# A nanobody against a bacterial HMA domain protein

The target is an HMA (heavy-metal-associated) domain-containing protein from a Bacteroidota bacterium. The site is mostly helical, with small or hydrophobic residues bordered by charged and polar ones.

Target sequence: MKNKIIIIALLFSGFTSAFTNKSFASVIGGKEKAVIQTSAMCGECQEKIEGAVKILDGIKSVDLNLDNKKLTVVFNPTLISLAQIKTAISAVGYDADEVKANGEAYNNLPKCCKKDGHE

Starting nanobody: EVQLQASGGGFVQPGGSLRLSCAASGYLFSYAFYGWFRQAPGKEREFVSAITGVGVPLTYYADSVKGRFTISRDNSKNTVYLQMNSLRAEDTATYYCAPFYFGFRGFSASDVDYWGQGTQVTVSS

In silico complex, binder last:
Amino acid sequence: MKNKIIIIALLFSGFTSAFTNKSFASVIGGKEKAVIQTSAMCGECQEKIEGAVKILDGIKSVDLNLDNKKLTVVFNPTLISLAQIKTAISAVGYDADEVKANGEAYNNLPKCCKKDGHE
Amino acid sequence: EVQLQASGGGFVQPGGSLRLSCAASGYLFSYAFYGWFRQAPGKEREFVSAITGVGVPLTYYADSVKGRFTISRDNSKNTVYLQMNSLRAEDTATYYCAPFYFGFRGFSASDVDYWGQGTQVTVSS
């Protein structure tokens, strides 16, 4: 007696609500936002980081805030991963969260982009 | 010092395929980028494709070759490859490989420290 009444009513309500959730809209849009902590120091750093990331397939927008050194990126996760975006930042000489700058790329940066006192 | 030698060029018909190789003497993957440039007669050298030397492999392509060319690397052979499919007459050029750095204006031939010999690719009907 008790089993039949409860099951039918709850299942129909749950399924309808799940299908109208914004999760389906997010997947269909192919759009994700991430914020990456960088080691950027100046406007030239901003240009280099944004330049290396924005040319990648799947990047929709980039914006580096020099005040807190954070890069905001909007991208299609079916075309590019967050790990690949961090690799692009490292490859041009900057830290990207846990990913450290490529040493050769860092050494090739202009002096305004370095903090070790060596120019 | 890394010395790079490009090979694998040849004559192909439009729609054909070729695979270029770029072999290094010495440890190749200390540079941030390795890649391919090309130069057609009477034109400047232009960027074709790049791959990161370390970390997760990340690839870049000029718009004119996207979807047709694939760059890859094999660290055990110290070699970078360029698979060229659906070749067109405008792909005819001498192809060069080089290590390089990303410049403030993207990938430019002016950011290449040194050039090795290239390999000729000719696409003709």

All structures and effects here are computed, not measured in experiments. Residues are numbered sequentially along each chain, without an antibody numbering scheme. Every change is in the binder, and each variant is built on and compared with the reference, the best design so far.

## The CDR2 and CDR3 contacts

Problem: Binder L58 lies against target L56, Q84, T87 and A88. What does L58F do?

Solution: The variant is predicted to bind far more weakly. It has no reliable pose, perhaps because a rigid ring fits poorly where the branched leucine sits.

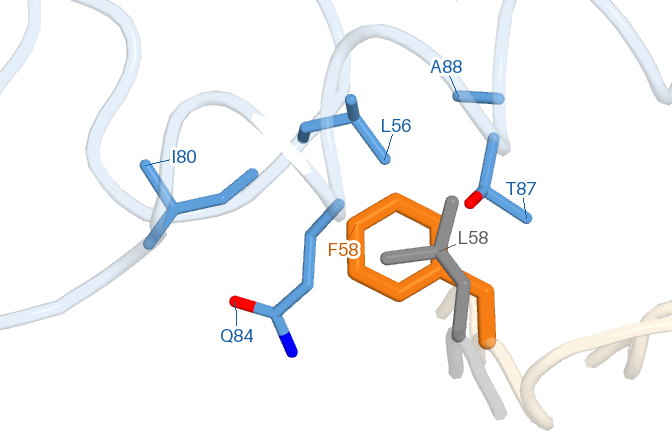
L58F beside target L56, Q84, T87 and A88, with the old side chain gray, the new one orange and target residues blue. Here and below, any dashes link polar atoms that lie close in one sampled model; the discussion ignores those that don't recur across predictions.

Problem: Binder L58 holds that same patch, while Y101 hydrogen-bonds to target E104 and touches N108. How does L58W+Y101N fare?

Solution: The modelled interface deteriorates sharply, and the binder cannot be placed with confidence. Tryptophan may be too bulky, as phenylalanine seems to be, but the two changes cannot be separated.

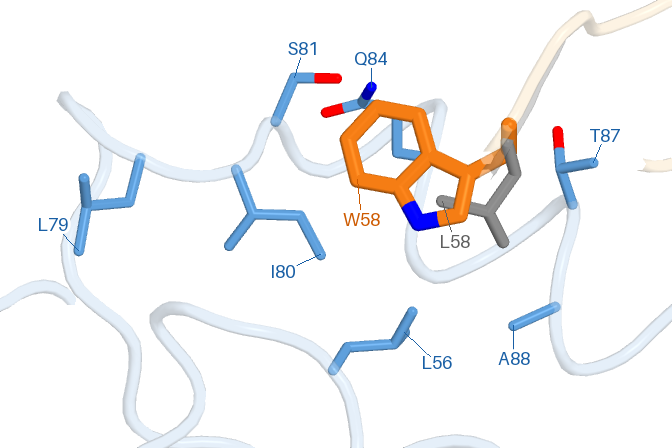
L58W laid onto the reference pose, near target L56, Q84, T87 and A88.

Problem: Binder V56 grazes target Q84 and T87, and Y101 bonds to target E104. What follows from V56P+Y101G?

Solution: Predicted binding is about unchanged. The proline brushes target A83, Q84 and T87, and the glycine makes no lasting contact. Binder S30 gains a backbone hydrogen bond to target N102, while binder Y60 loses its bond to the backbone of target A52. Either the tyrosine at 101 contributes little or other effects offset its loss.

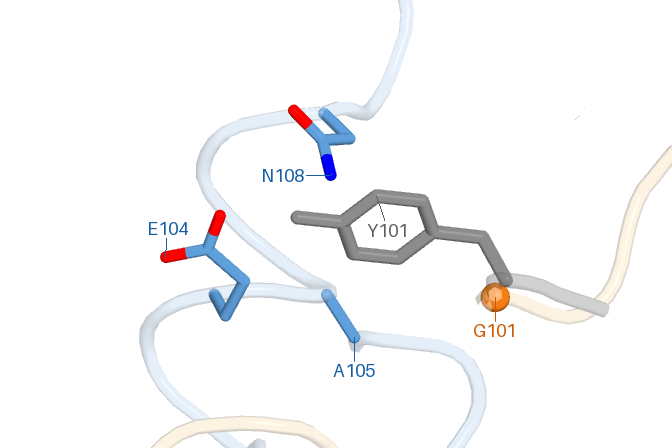
Y101G with target E104, A105 and N108.

Problem: Binder T52 skims target T87 and A91, and F104 rests on target E44, K48 and P110. What is the effect of T52Q+F104Q?

Solution: This is a far poorer predicted binder, with no dependable pose. Losing a ring that covers the target's proline and the carbon stretches of its charged side chains could be costly, though crowding at position 52 could also be responsible.

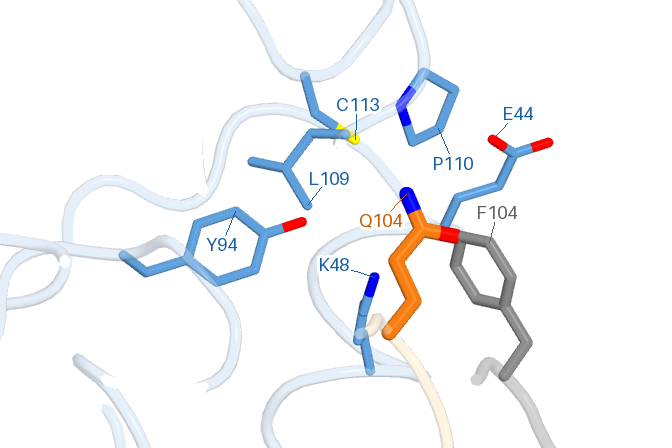
F104Q laid onto the reference pose, near target E44, K48 and P110.

Problem: Binder F102 contacts target G51, A52, I55 and V92, and its backbone hydrogen-bonds to target K48. What happens with F102T?

Solution: The change is predicted to impair binding, and the pose becomes uncertain. Threonine is probably too short and polar to cover this hydrophobic patch.

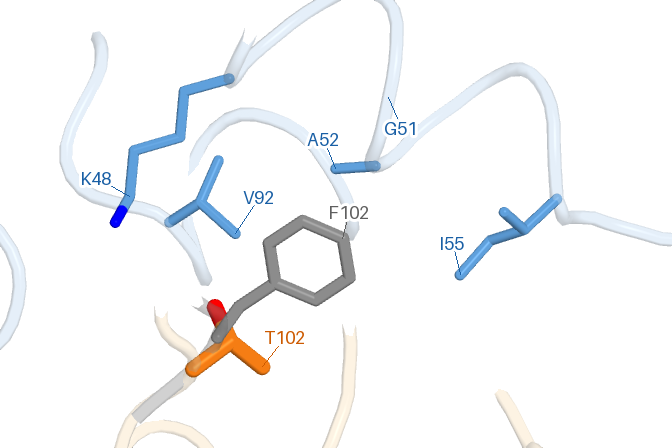
F102T with target K48, G51, A52, I55 and V92.

Problem: Binder V56 only just reaches target Q84 and T87, while Y101 meets target E104 and N108. How does V56P+Y101R compare?

Solution: It is predicted to bind more tightly and becomes the reference. The arginine forms a salt bridge with target E104 and lies against N108, while the proline just brushes target T87. Since V56P+Y101G gives no gain, arginine does better than glycine here, plausibly through its reach and charge. The proline's own contribution is unknown.

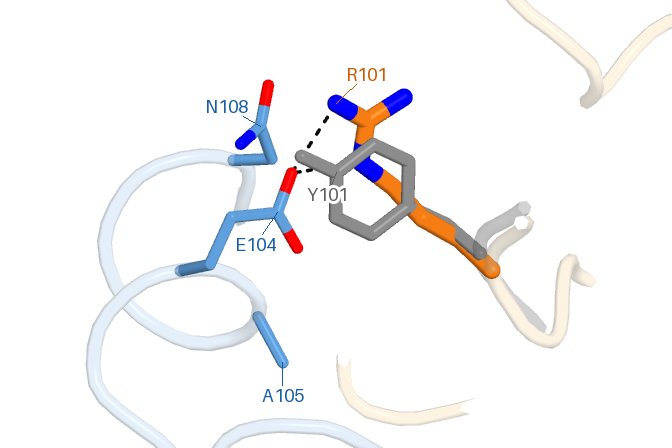
Y101R with target E104, A105 and N108.

Problem: Binder L28, in CDR1, has no steady contact, and F102 covers target G51, A52, I55 and V92. What does L28A+F102M do?

Solution: The modelled interface improves, and both changes are carried forward. The alanine makes no lasting contact either. The methionine touches target A52 and V92, and its backbone bonds to target K48. Binder S30 gains a backbone bond to target N102, but binder D113 comes near the like-charged target E104. Binder F33 loses contact with target V92, and binder Y60 loses its bond to target A52. A long, flexible hydrophobic chain may suit this patch, although neither change is tested alone.

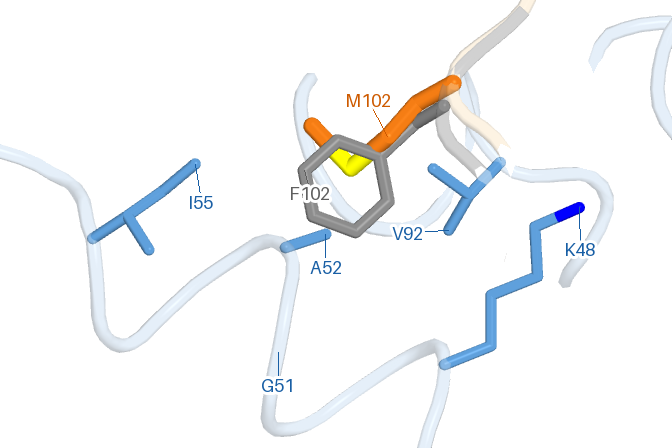
F102M with target K48, G51, A52, I55 and V92.

Problem: Binder G53, in CDR2, makes no consistent contact with the target. What comes of G53T?

Solution: The variant is a better predicted binder and takes over as the reference. The threonine also stays clear of the target, and binder R101 no longer nestles against target E104, though their salt bridge remains. The contacts do not explain the gain; replacing glycine may stiffen the loop.

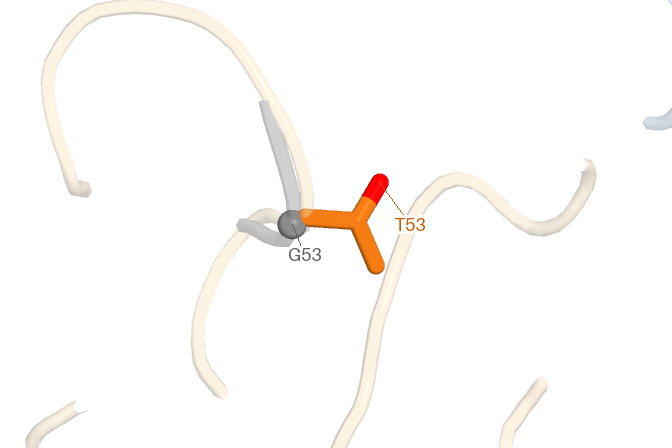
G53T, with no target residue close enough to be drawn.

Problem: Binder R101 forms a salt bridge with target E104 and touches N108. How does R101H fare?

Solution: The modelled interface holds about level, so arginine stays. Histidine lies against target E104, A105 and N108 without a salt bridge. Binder Y60 regains its bond to target A52 and binder F107 meets target I55, while binder S30, Y31 and A32 lose contacts with target N102 or E104. These shifts may cancel, and the salt bridge appears replaceable.

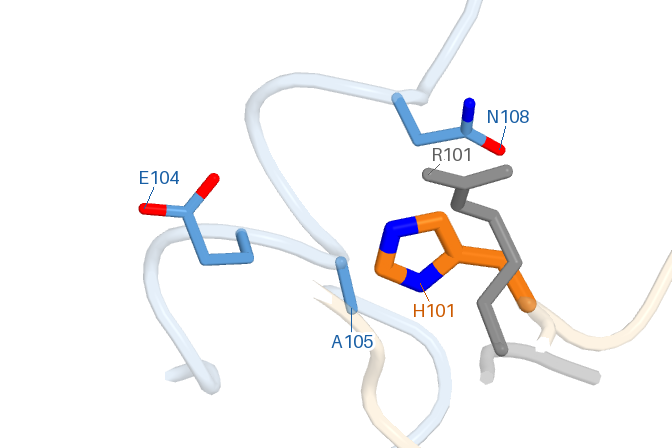
R101H with target E104, A105 and N108.

Problem: Binder L58 now sits against target L56, Q84 and A88. What is the effect of L58N?

Solution: It is predicted to impair binding severely, and no convincing pose emerges. Asparagine is close to leucine in size but polar, which suggests that this spot needs hydrophobic character as well as the proper shape.

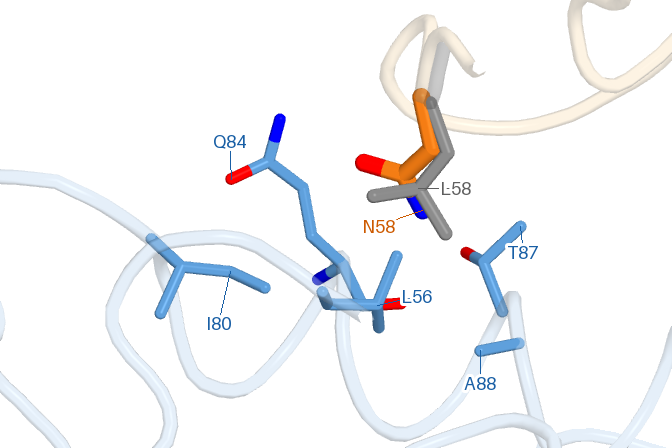
L58N laid onto the reference pose, near target L56, Q84, T87 and A88.

## CDR1 and the neighboring loops

Problem: Binder Y31 leans on target E104, and L58 on target L56, Q84 and A88. What happens with Y31F+L58E?

Solution: The pair is predicted to bind much more weakly, and the binder's placement is unreliable. A charge on the largely hydrophobic patch is the likelier cause, given the other changes at 58, but losing the tyrosine hydroxyl may also matter.

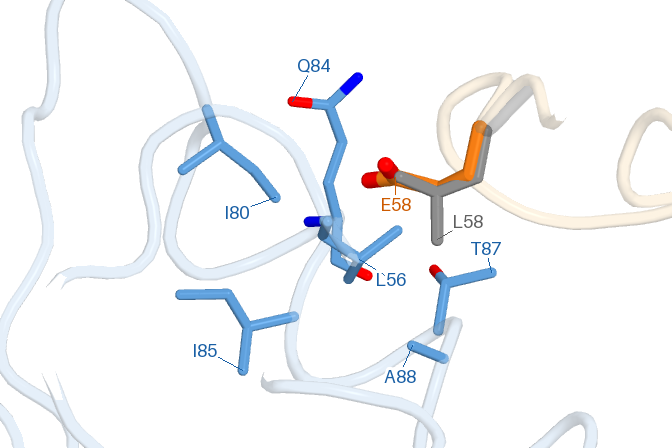
L58E laid onto the reference pose, near target L56, Q84, T87 and A88.

Problem: Binder G103, in CDR3, lightly touches target K48. What does G103W do?

Solution: The modelled interface deteriorates badly. Tryptophan reaches target A52 and I55, and binder R101 gains a hydrogen bond to target N108. However, binder M102 loses its backbone bond to target K48, and binder Y31 and D113 draw away from target E104. The large ring probably displaces the loop, costing more than its new contacts return.

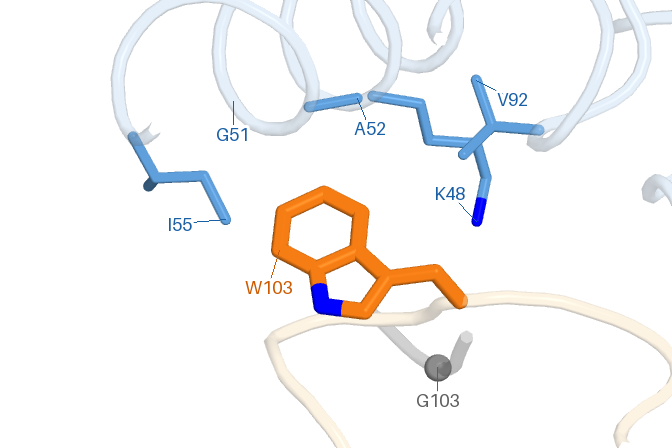
G103W with the old binder laid onto the new pose, near target K48, A52 and I55.

Problem: Binder Y31 rests against the acidic target E104. How does Y31R compare?

Solution: It is a poorer predicted binder. Arginine keeps the contact and adds a salt bridge, and binder D113 no longer sits near target E104. These seemingly favorable contacts do not explain the result. Perhaps the tyrosine ring helps shape CDR1, or a second arginine adds little when binder R101 already pairs with that glutamate.

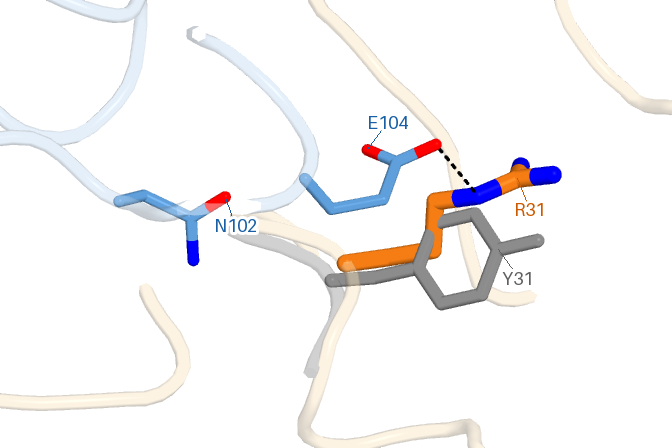
Y31R with target N102 and E104.

Problem: Binder Y31 touches target E104, while G55 in CDR2 has no steady partner. What follows from Y31L+G55M?

Solution: This variant is predicted to bind far more weakly. Leucine still meets target E104, methionine grazes target T87, and binder D113 moves away from target E104. The contacts offer no clear cause; losing either the ring or the glycine's backbone freedom could be responsible.

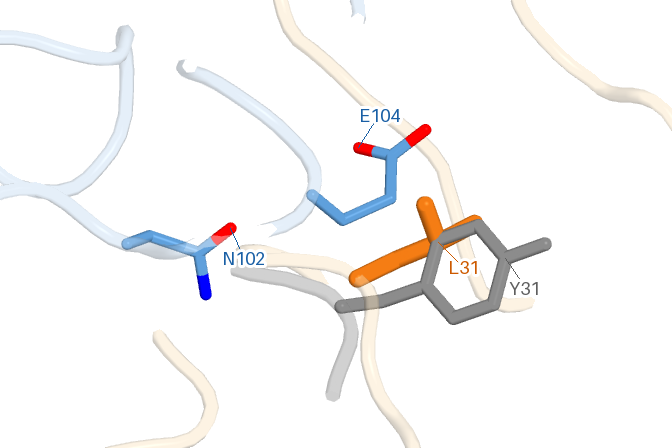
Y31L with target N102 and E104.

Problem: The backbone of binder P57 hydrogen-bonds to target Q84. What is the effect of P57V?

Solution: The change is predicted to improve binding and is kept. Valine retains the backbone bond, while binder T52 loses contact with target T87. No new contact accounts for the gain, though removing one of two consecutive prolines may let CDR2 settle more comfortably.

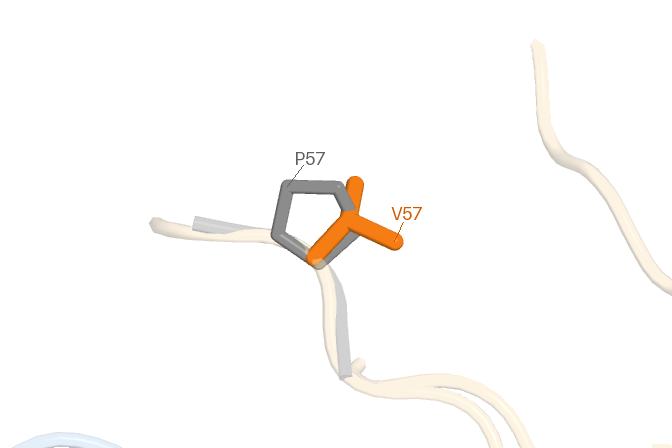
P57V, with no target residue close enough to be drawn.

## The whole interface

The best design carries L28A+G53T+V56P+P57V+Y101R+F102M. It is a far better predicted binder than the start, and its interface is modelled with confidence.

Its sequence: EVQLQASGGGFVQPGGSLRLSCAASGYAFSYAFYGWFRQAPGKEREFVSAITTVGPVLTYYADSVKGRFTISRDNSKNTVYLQMNSLRAEDTATYYCAPFRMGFRGFSASDVDYWGQGTQVTVSS

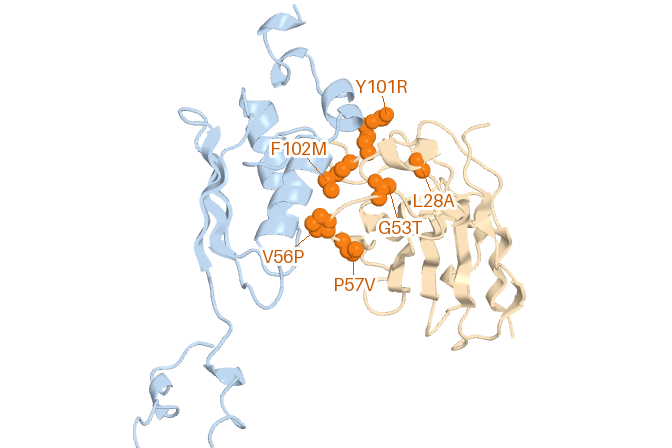
The final complex, with the target pale blue, the binder pale orange and the side chains that differ from the start as orange spheres.

## What this target wants from a binder

The predictions favor a mid-sized, branched hydrophobic side chain at binder position 58, against target Q84, T87 and A88. Every variant that replaces this leucine, whether with an aromatic, polar or charged residue, fares far worse. Position 102 favors a long hydrophobic side chain such as methionine over target A52 and V92, with its backbone bonded to target K48.

Around target E104, the predictions favor tyrosine at binder 31 and arginine at 101, where histidine does about as well. Binder F104 covers target E44, K48 and P110, and is worth keeping, though it is never changed alone. Binder A32 and F33 on target A91, Y60 on target I55 and L56, and the backbone bonds from S30 to target N102 and V57 to target Q84 complete the main contacts. In CDR2, threonine at 53 and valine at 57 are favored, possibly through loop shape.

The predictions disfavor a short polar residue at binder 102, a bulky ring at 103 and arginine at 31. The last two show that a new contact, even a salt bridge, need not improve predicted binding.